A single tryptophan, set in a helix among strand and loop residues, marked the binding site on the target, a peptidyl-prolyl cis-trans isomerase from Marinilabiliales.

Target sequence: MKKPNFRNKNEEEIKAYIAKNKLDAQRSDTGLYYLICKQGEGAKPTCDSNITISYIGYLTNGTIFDKSESLEINLSVVIEGWKEGIQHFKEGGEGILLIPAHLAYGNTDYGSIPGGSVLIFDILLTKVF

Starting minibinder, 71 residues: SLQEELIKLAKELIKIIKYYRDKGDIEQRNEYRKILRKIFQILQKLKKEAKGKDKEELEKIKKEIVEVIPP

In silico complex, binder last:
Amino acid sequence: MKKPNFRNKNEEEIKAYIAKNKLDAQRSDTGLYYLICKQGEGAKPTCDSNITISYIGYLTNGTIFDKSESLEINLSVVIEGWKEGIQHFKEGGEGILLIPAHLAYGNTDYGSIPGGSVLIFDILLTKVF
Amino acid sequence: SLQEELIKLAKELIKIIKYYRDKGDIEQRNEYRKILRKIFQILQKLKKEAKGKDKEELEKIKKEIVEVIPP
Repeated sequence: MKKPNFRNKNEEEIKAYIAKNKLDAQRSDTGLYYLICKQGEGAKPTCDSNITISYIGYLTNGTIFDKSESLEINLSVVIEGWKEGIQHFKEGGEGILLIPAHLAYGNTDYGSIPGGSVLIFDILLTKVF
Repeated sequence: SLQEELIKLAKELIKIIKYYRDKGDIEQRNEYRKILRKIFQILQKLKKEAKGKDKEELEKIKKEIVEVIPP
């Protein structure tokens, strides 16, 4: 009946992660959670900005699945959780995105990431063009 | 043509990136992602001027590329 149970499961996984790590994260209407550890003072990106960003992406168990010290990319081609989440930051800002699967890779396995996985990113938004 | 050769190269890079993604080799995956992102920028410029069949090919390869180049 009710659908992808992964949305409910992801929500509980994110809440548990936040509680365990004592994060003061905010939740958006889409189900994205984010925490601005340090807000930037520069430009704020829009949904199709070119940006340079540093990140580490990992699962709730700590397994790192992706990282880069300097990625230049356009927000129009990234996962929805990044597109929404990074727009909360200004250039120079850093923080954490906690992204349910429906805003990321969804129910289907993506390489070594099982379908329905929550993704967590530590980010530093270094430049907005 | 330049478009045909760049699409061929993009398809090979996608295969390589998926291979290293599946192995969990983040460093090698990222090295090939860097190359593909440069090709993608060129293909995006070609798409702005393309029409008909050429534009359809560029739209198709764009969908394949964006599956592997972002986080």

All structures were model-generated, and the effects on binding were predicted from those interfaces rather than measured.

At the start, the binder's second helix lay along the target's strands, its first helix touched target Y110, and its third reached target V77 and Y110. Its last residue, P71, sat in a pocket formed by target Y55, L71, F121 and that tryptophan, W82.

## Step 1: D22P, R33Q, R37E

The binder was modified through D22P, R33Q and R37E, and its predicted affinity fell sharply. In helix 2, R33 had formed a salt bridge with target D66, and R37 had rested against target L71. The variant could not be placed reliably. Losing the charge pair or putting proline into helix 1 could have hurt, but the changes were not separated.

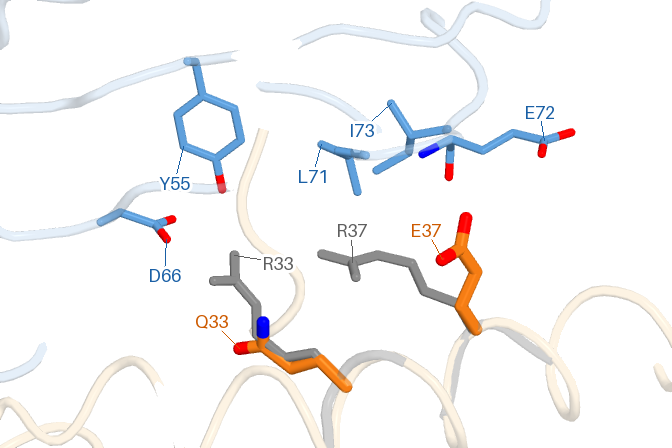
R37E and R33Q overlaid on the earlier pose near target D66 and L71, with old side chains gray, new ones orange and target residues blue. Dashes in these pictures mark polar contacts in a single prediction; the text counts only contacts that most of the models share.

## Step 2: I65V

With I65V introduced, the binder's predicted affinity fell. This helix 3 residue had made no lasting target contact, and the variant had no dependable pose, so contacts did not explain the loss. Removing a methyl group may have loosened the binder's own packing.

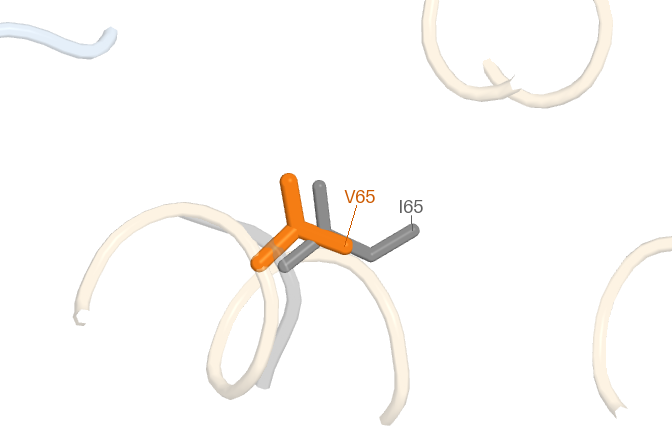
I65V, with no target residue near enough to draw.

## Step 3: R21P

The predicted effect of R21P on binding was negative. R21 had leaned from helix 1 onto target Y110 and G111, whereas the variant's placement was uncertain. Proline lacks the backbone NH that a helix uses, so it may have distorted this segment.

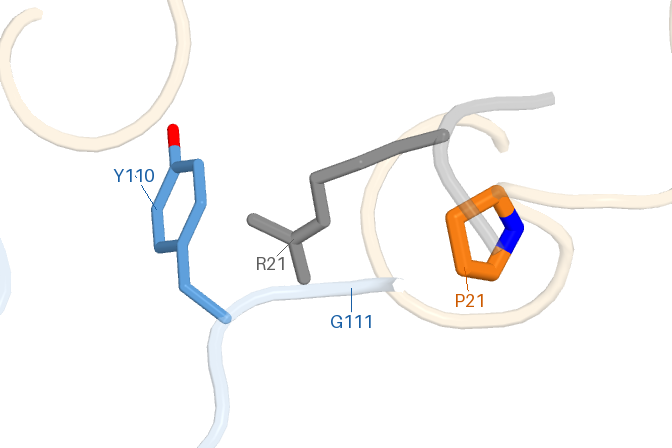
R21P overlaid on the earlier pose beside target Y110 and G111.

## Step 4: P71I

The P71I variant's computed affinity decreased. The terminal proline had nestled against target Y55, L71, W82 and F121, and isoleucine gave no convincing pose. Both are nonpolar, which suggested that the pocket preferred proline's compact, rigid ring.

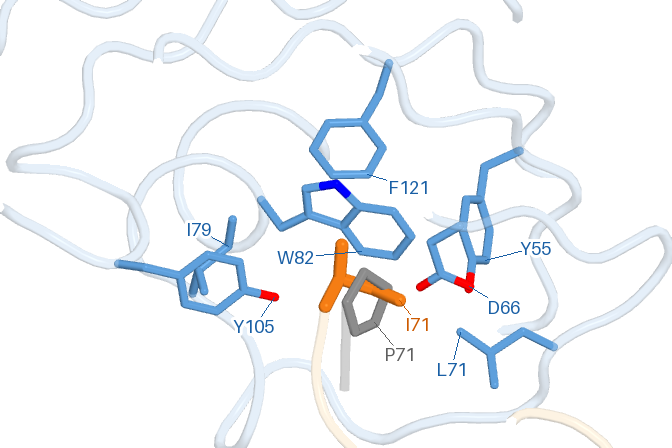
P71I among target Y55, L71, W82 and F121.

## Step 5: R37Y

As for the R37Y variant, it was predicted to bind better. Where arginine had touched target L71 from helix 2, tyrosine lay against target I73 and hydrogen-bonded to the N74 backbone. A ring tipped with a hydroxyl plausibly suited this strand's mix of nonpolar side chain and exposed backbone. Binder R33 gained a hydrogen bond to target Y55, while binder R29 lost one to the backbone of target F65. This became the current lead.

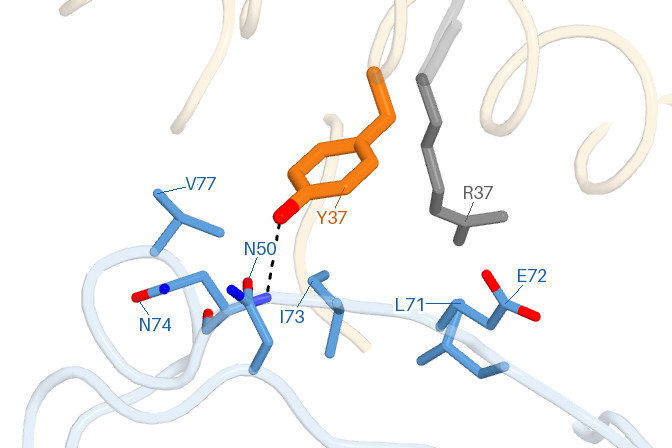
R37Y beside target L71, I73 and N74.

## Step 6: P70Q

The current lead was altered through P70Q, and its predicted affinity rose. In the binder's tail, proline had contacted target V77 and V78; glutamine met V78 and I79. Its flexibility may have let the tail settle differently, since binder P71 traded target L71 and F121 for V78. Binder R21 also gained a hydrogen bond to target Y110, and binder R33 reached target L71. P70Q was carried forward with R37Y.

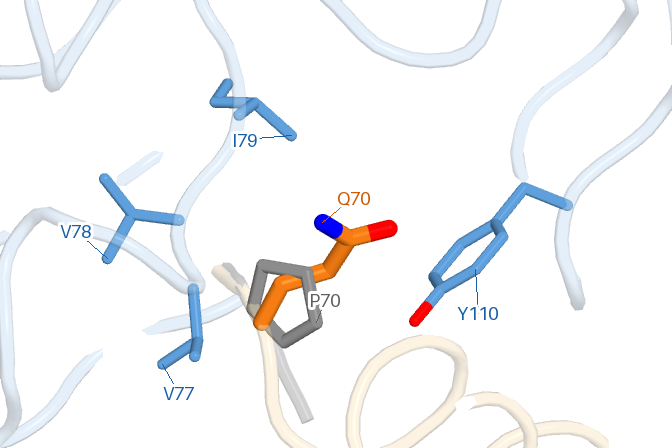
P70Q against target V77, V78 and I79.

## Step 7: I26K

With I26K introduced, modelled affinity fell. Lysine kept this helix 2 position's contacts with target F65, D66 and K67 and added I64, while binder P71 regained target L71. The contacts therefore did not explain the decline. Partly burying a charge near target F65 and K67 may have been costly.

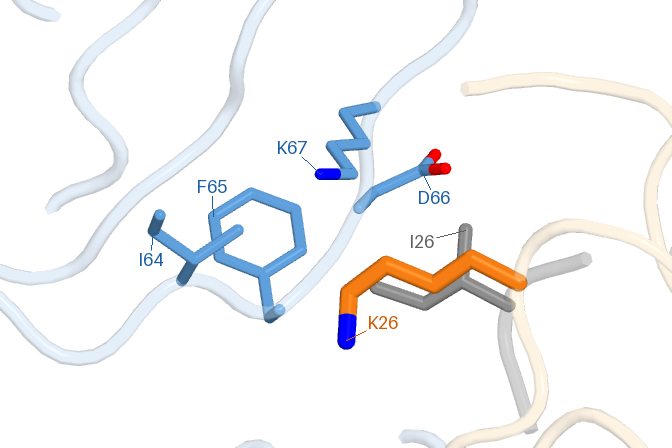
I26K beside target I64, F65, D66 and K67.

## Step 8: R29A, K60E, I65V

The combined effect of R29A, K60E and I65V on predicted binding was negative. In the current lead, R29 in helix 2 formed a salt bridge with target D66, which alanine removed. Binder R21 and R33 also lost their packing against target Y110 and L71, respectively. Positions 60 and 65 in helix 3 had no stable target contact before or after, but I65V had already hurt alone, so the bridge could not take all the blame.

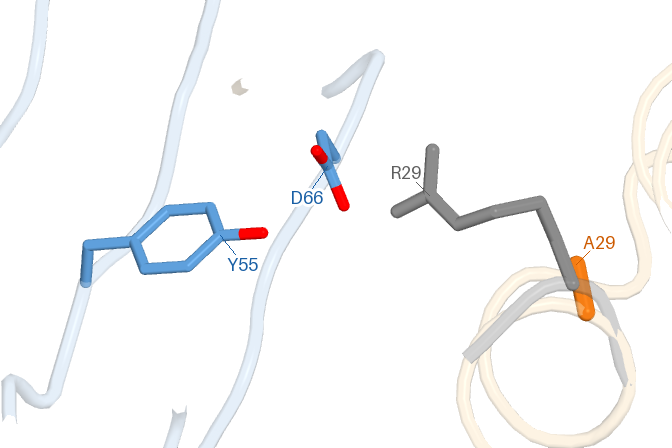
R29A near target Y55 and D66.

## Step 9: R21I, R29Y, Q70Y

For the R21I, R29Y and Q70Y variant, predicted affinity decreased greatly. The old side chains had respectively hydrogen-bonded to target Y110, paired with D66, and touched V78 and I79. No trustworthy pose emerged. Isoleucine could not supply that hydrogen bond, nor tyrosine the positive charge, though each change's share remained unknown.

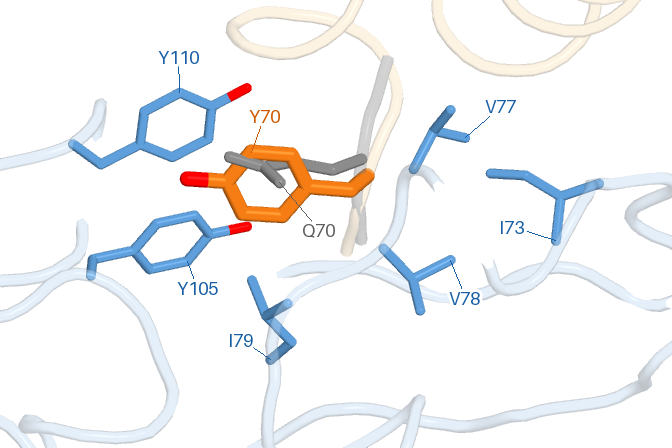
Q70Y near target V78, I79 and Y105.

## Step 10: F40I, Q70M, P71D

As for the F40I, Q70M and P71D variant, it was expected to bind far worse. F40 in helix 2 had covered target V77, while the binder's tail had engaged target V78, I79 and W82, with a backbone hydrogen bond to Y105. The new contacts were uncertain. Aspartate's charge in a largely nonpolar pocket was one likely liability.

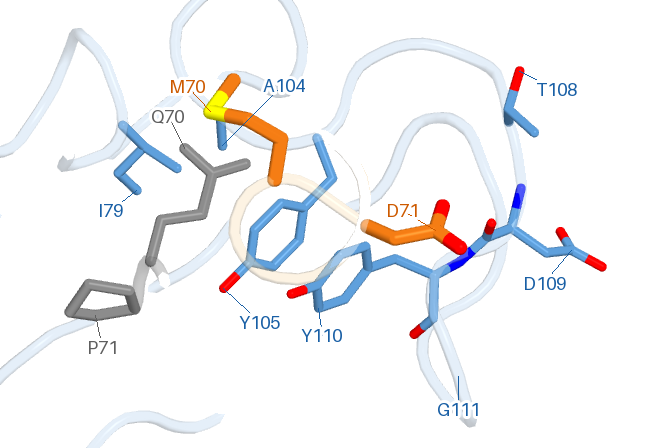
Q70M and P71D overlaid on the earlier pose near target I79, Y105 and Y110.

## Step 11: E67V, Q70E, P71F

The binder was modified through E67V, Q70E and P71F, and its computed affinity dropped steeply. The backbone of E67 in helix 3 had bonded to target Y110, just ahead of the tail's pocket contacts. The variant found no reliable placement. A charge beside target V78 and I79, or an oversized ring beside W82, may have disrupted the fit.

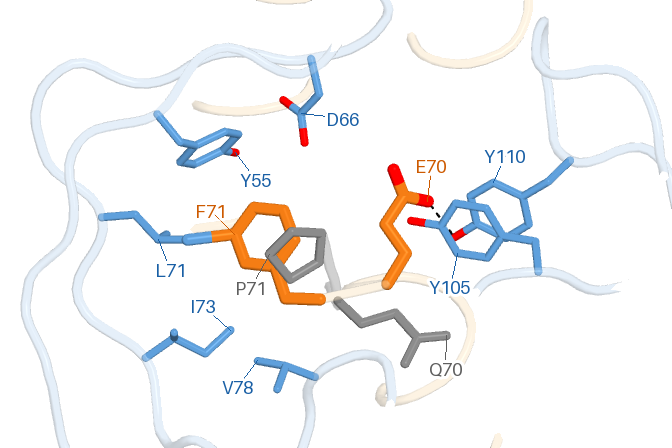
P71F and Q70E near target Y55, V78 and Y105.

## Step 12: E67D

With E67D introduced, predicted affinity held about steady. Aspartate preserved the hydrogen bond to target Y110, presumably because it came from the binder's backbone. Binder R21 lost its own hydrogen bond to that tyrosine at little apparent cost. The change was not kept.

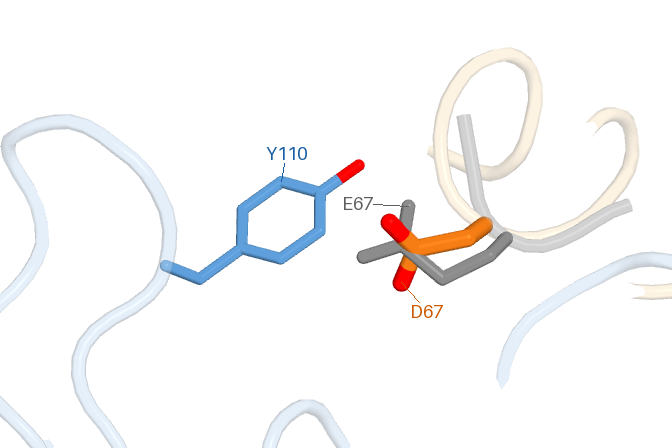
E67D beside target Y110.

## Step 13: R29L

The effect of R29L on modelled binding was negative. Leucine gave up the salt bridge with target D66 and found no lasting partner, and binder R33 slipped off target L71. Since leucine suits helices well, this single change pointed to a need for arginine's charge and reach.

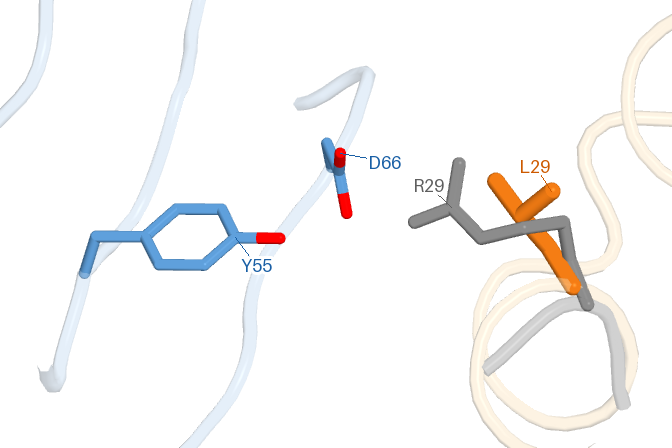
R29L near target Y55 and D66.

## Step 14: R21G, I26A, V66A

The R21G, I26A and V66A variant's predicted affinity decreased sharply. Binder G21 lost target Y110 and only grazed G111 and S112. Binder A26 kept target F65 and D66 but lost K67, and binder A66 let go of target V77. New hydrogen bonds from binder R29, N30 and K34 to target Y110, S68 and the S70 backbone did not compensate. Together, the smaller residues probably sacrificed too much packing.

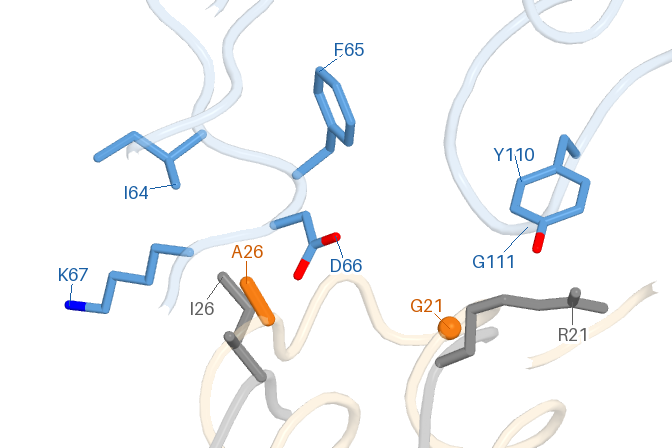
I26A and R21G near target F65, D66, Y110 and G111.

## Step 15: E67V

As for the E67V variant, it was predicted to bind about the same. The backbone bond to target Y110 survived again. Binder Q70 gained a hydrogen bond to the target V77 backbone, while binder R21 lost its bond to target Y110. The current lead stayed, and the result implicated the tail changes in step 11.

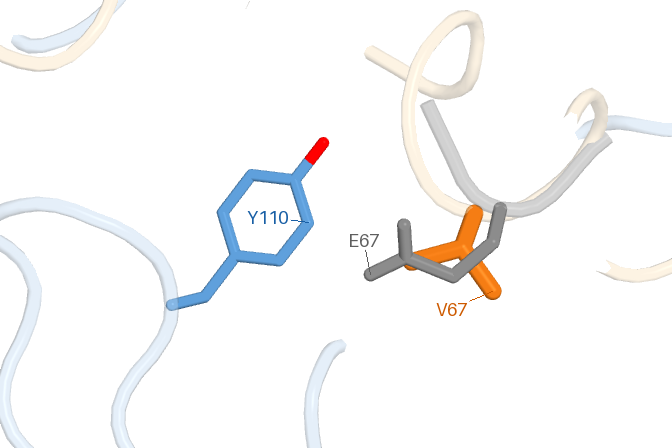
E67V beside target Y110.

## Step 16: I26W, F40M, Q44E

Helix 2 was modified through I26W, F40M and Q44E, and predicted affinity rose. Binder W26 retained contact with target F65, D66 and K67, binder M40 only brushed target V77, and position 44 still had no steady partner. Binder P71 regained target L71, while binder R21 lost its hold on target Y110. The broad tryptophan ring may have covered the strand better, but no variant isolated it. All three changes entered the current lead.

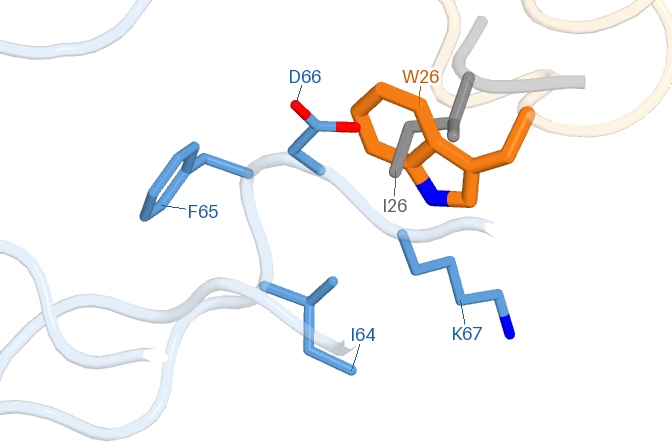
I26W against target F65, D66 and K67.

## Step 17: R21K, R29E, E67D

With R21K, R29E and E67D introduced, predicted affinity fell steeply. Binder K21 lost arginine's faint contact with target Y110 and G111, whereas binder D67 kept its backbone bond and added packing on target Y110. Binder E29 placed a negative charge beside target D66, the likeliest cause given step 13. Binder R33 left target L71 and paired with D66, and binder P71 reached target F121, without rescuing the design.

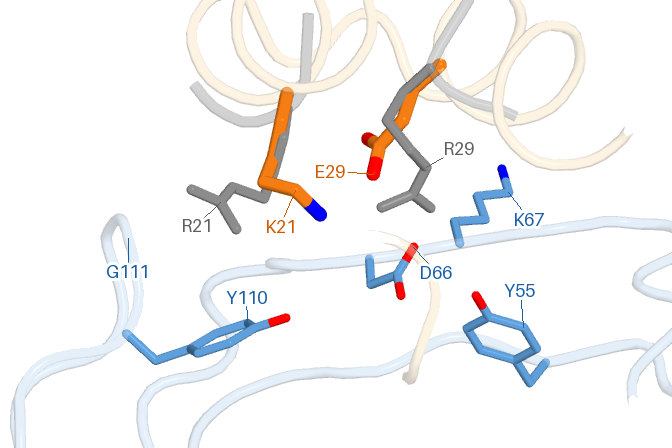
R29E and R21K near target D66, Y110 and G111.

## The resulting design

The best design carried I26W, R37Y, F40M, Q44E and P70Q. It was predicted to bind far better than the start, with a confidently modelled interface.

Final sequence: SLQEELIKLAKELIKIIKYYRDKGDWEQRNEYRKILYKIMQILEKLKKEAKGKDKEELEKIKKEIVEVIQP

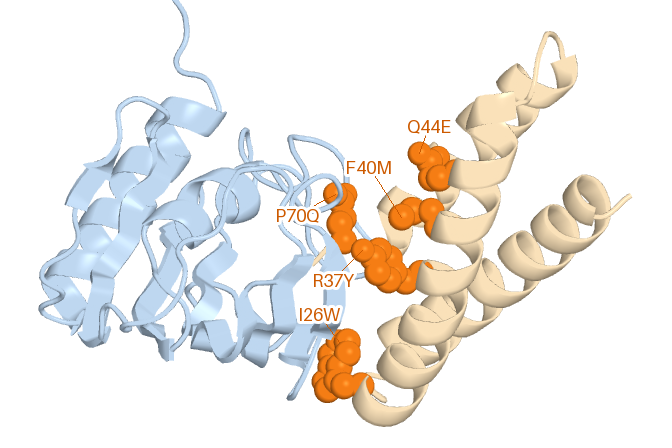
The final complex, with the target pale blue, the binder pale orange and side chains that differ from the start as orange spheres.

The predictions favored a second helix matched to the target's strands: a large nonpolar residue at 26 over target F65, arginine at 29 opposite target D66, and tyrosine at 37 against target I73 and N74. Binder N30 and R33 added hydrogen bonds to the target's K67 backbone and Y55, and binder V66 covered target V77. In the tail, they favored glutamine at 70 beside target V78 and I79, and proline at 71 in the target's W82 pocket. Binder position 67 bonded through its backbone and accepted both replacements tried. The predictions argued against proline in helix 1, lysine at 26, a neutral or acidic residue at 29, trimming I65, and replacing the terminal proline.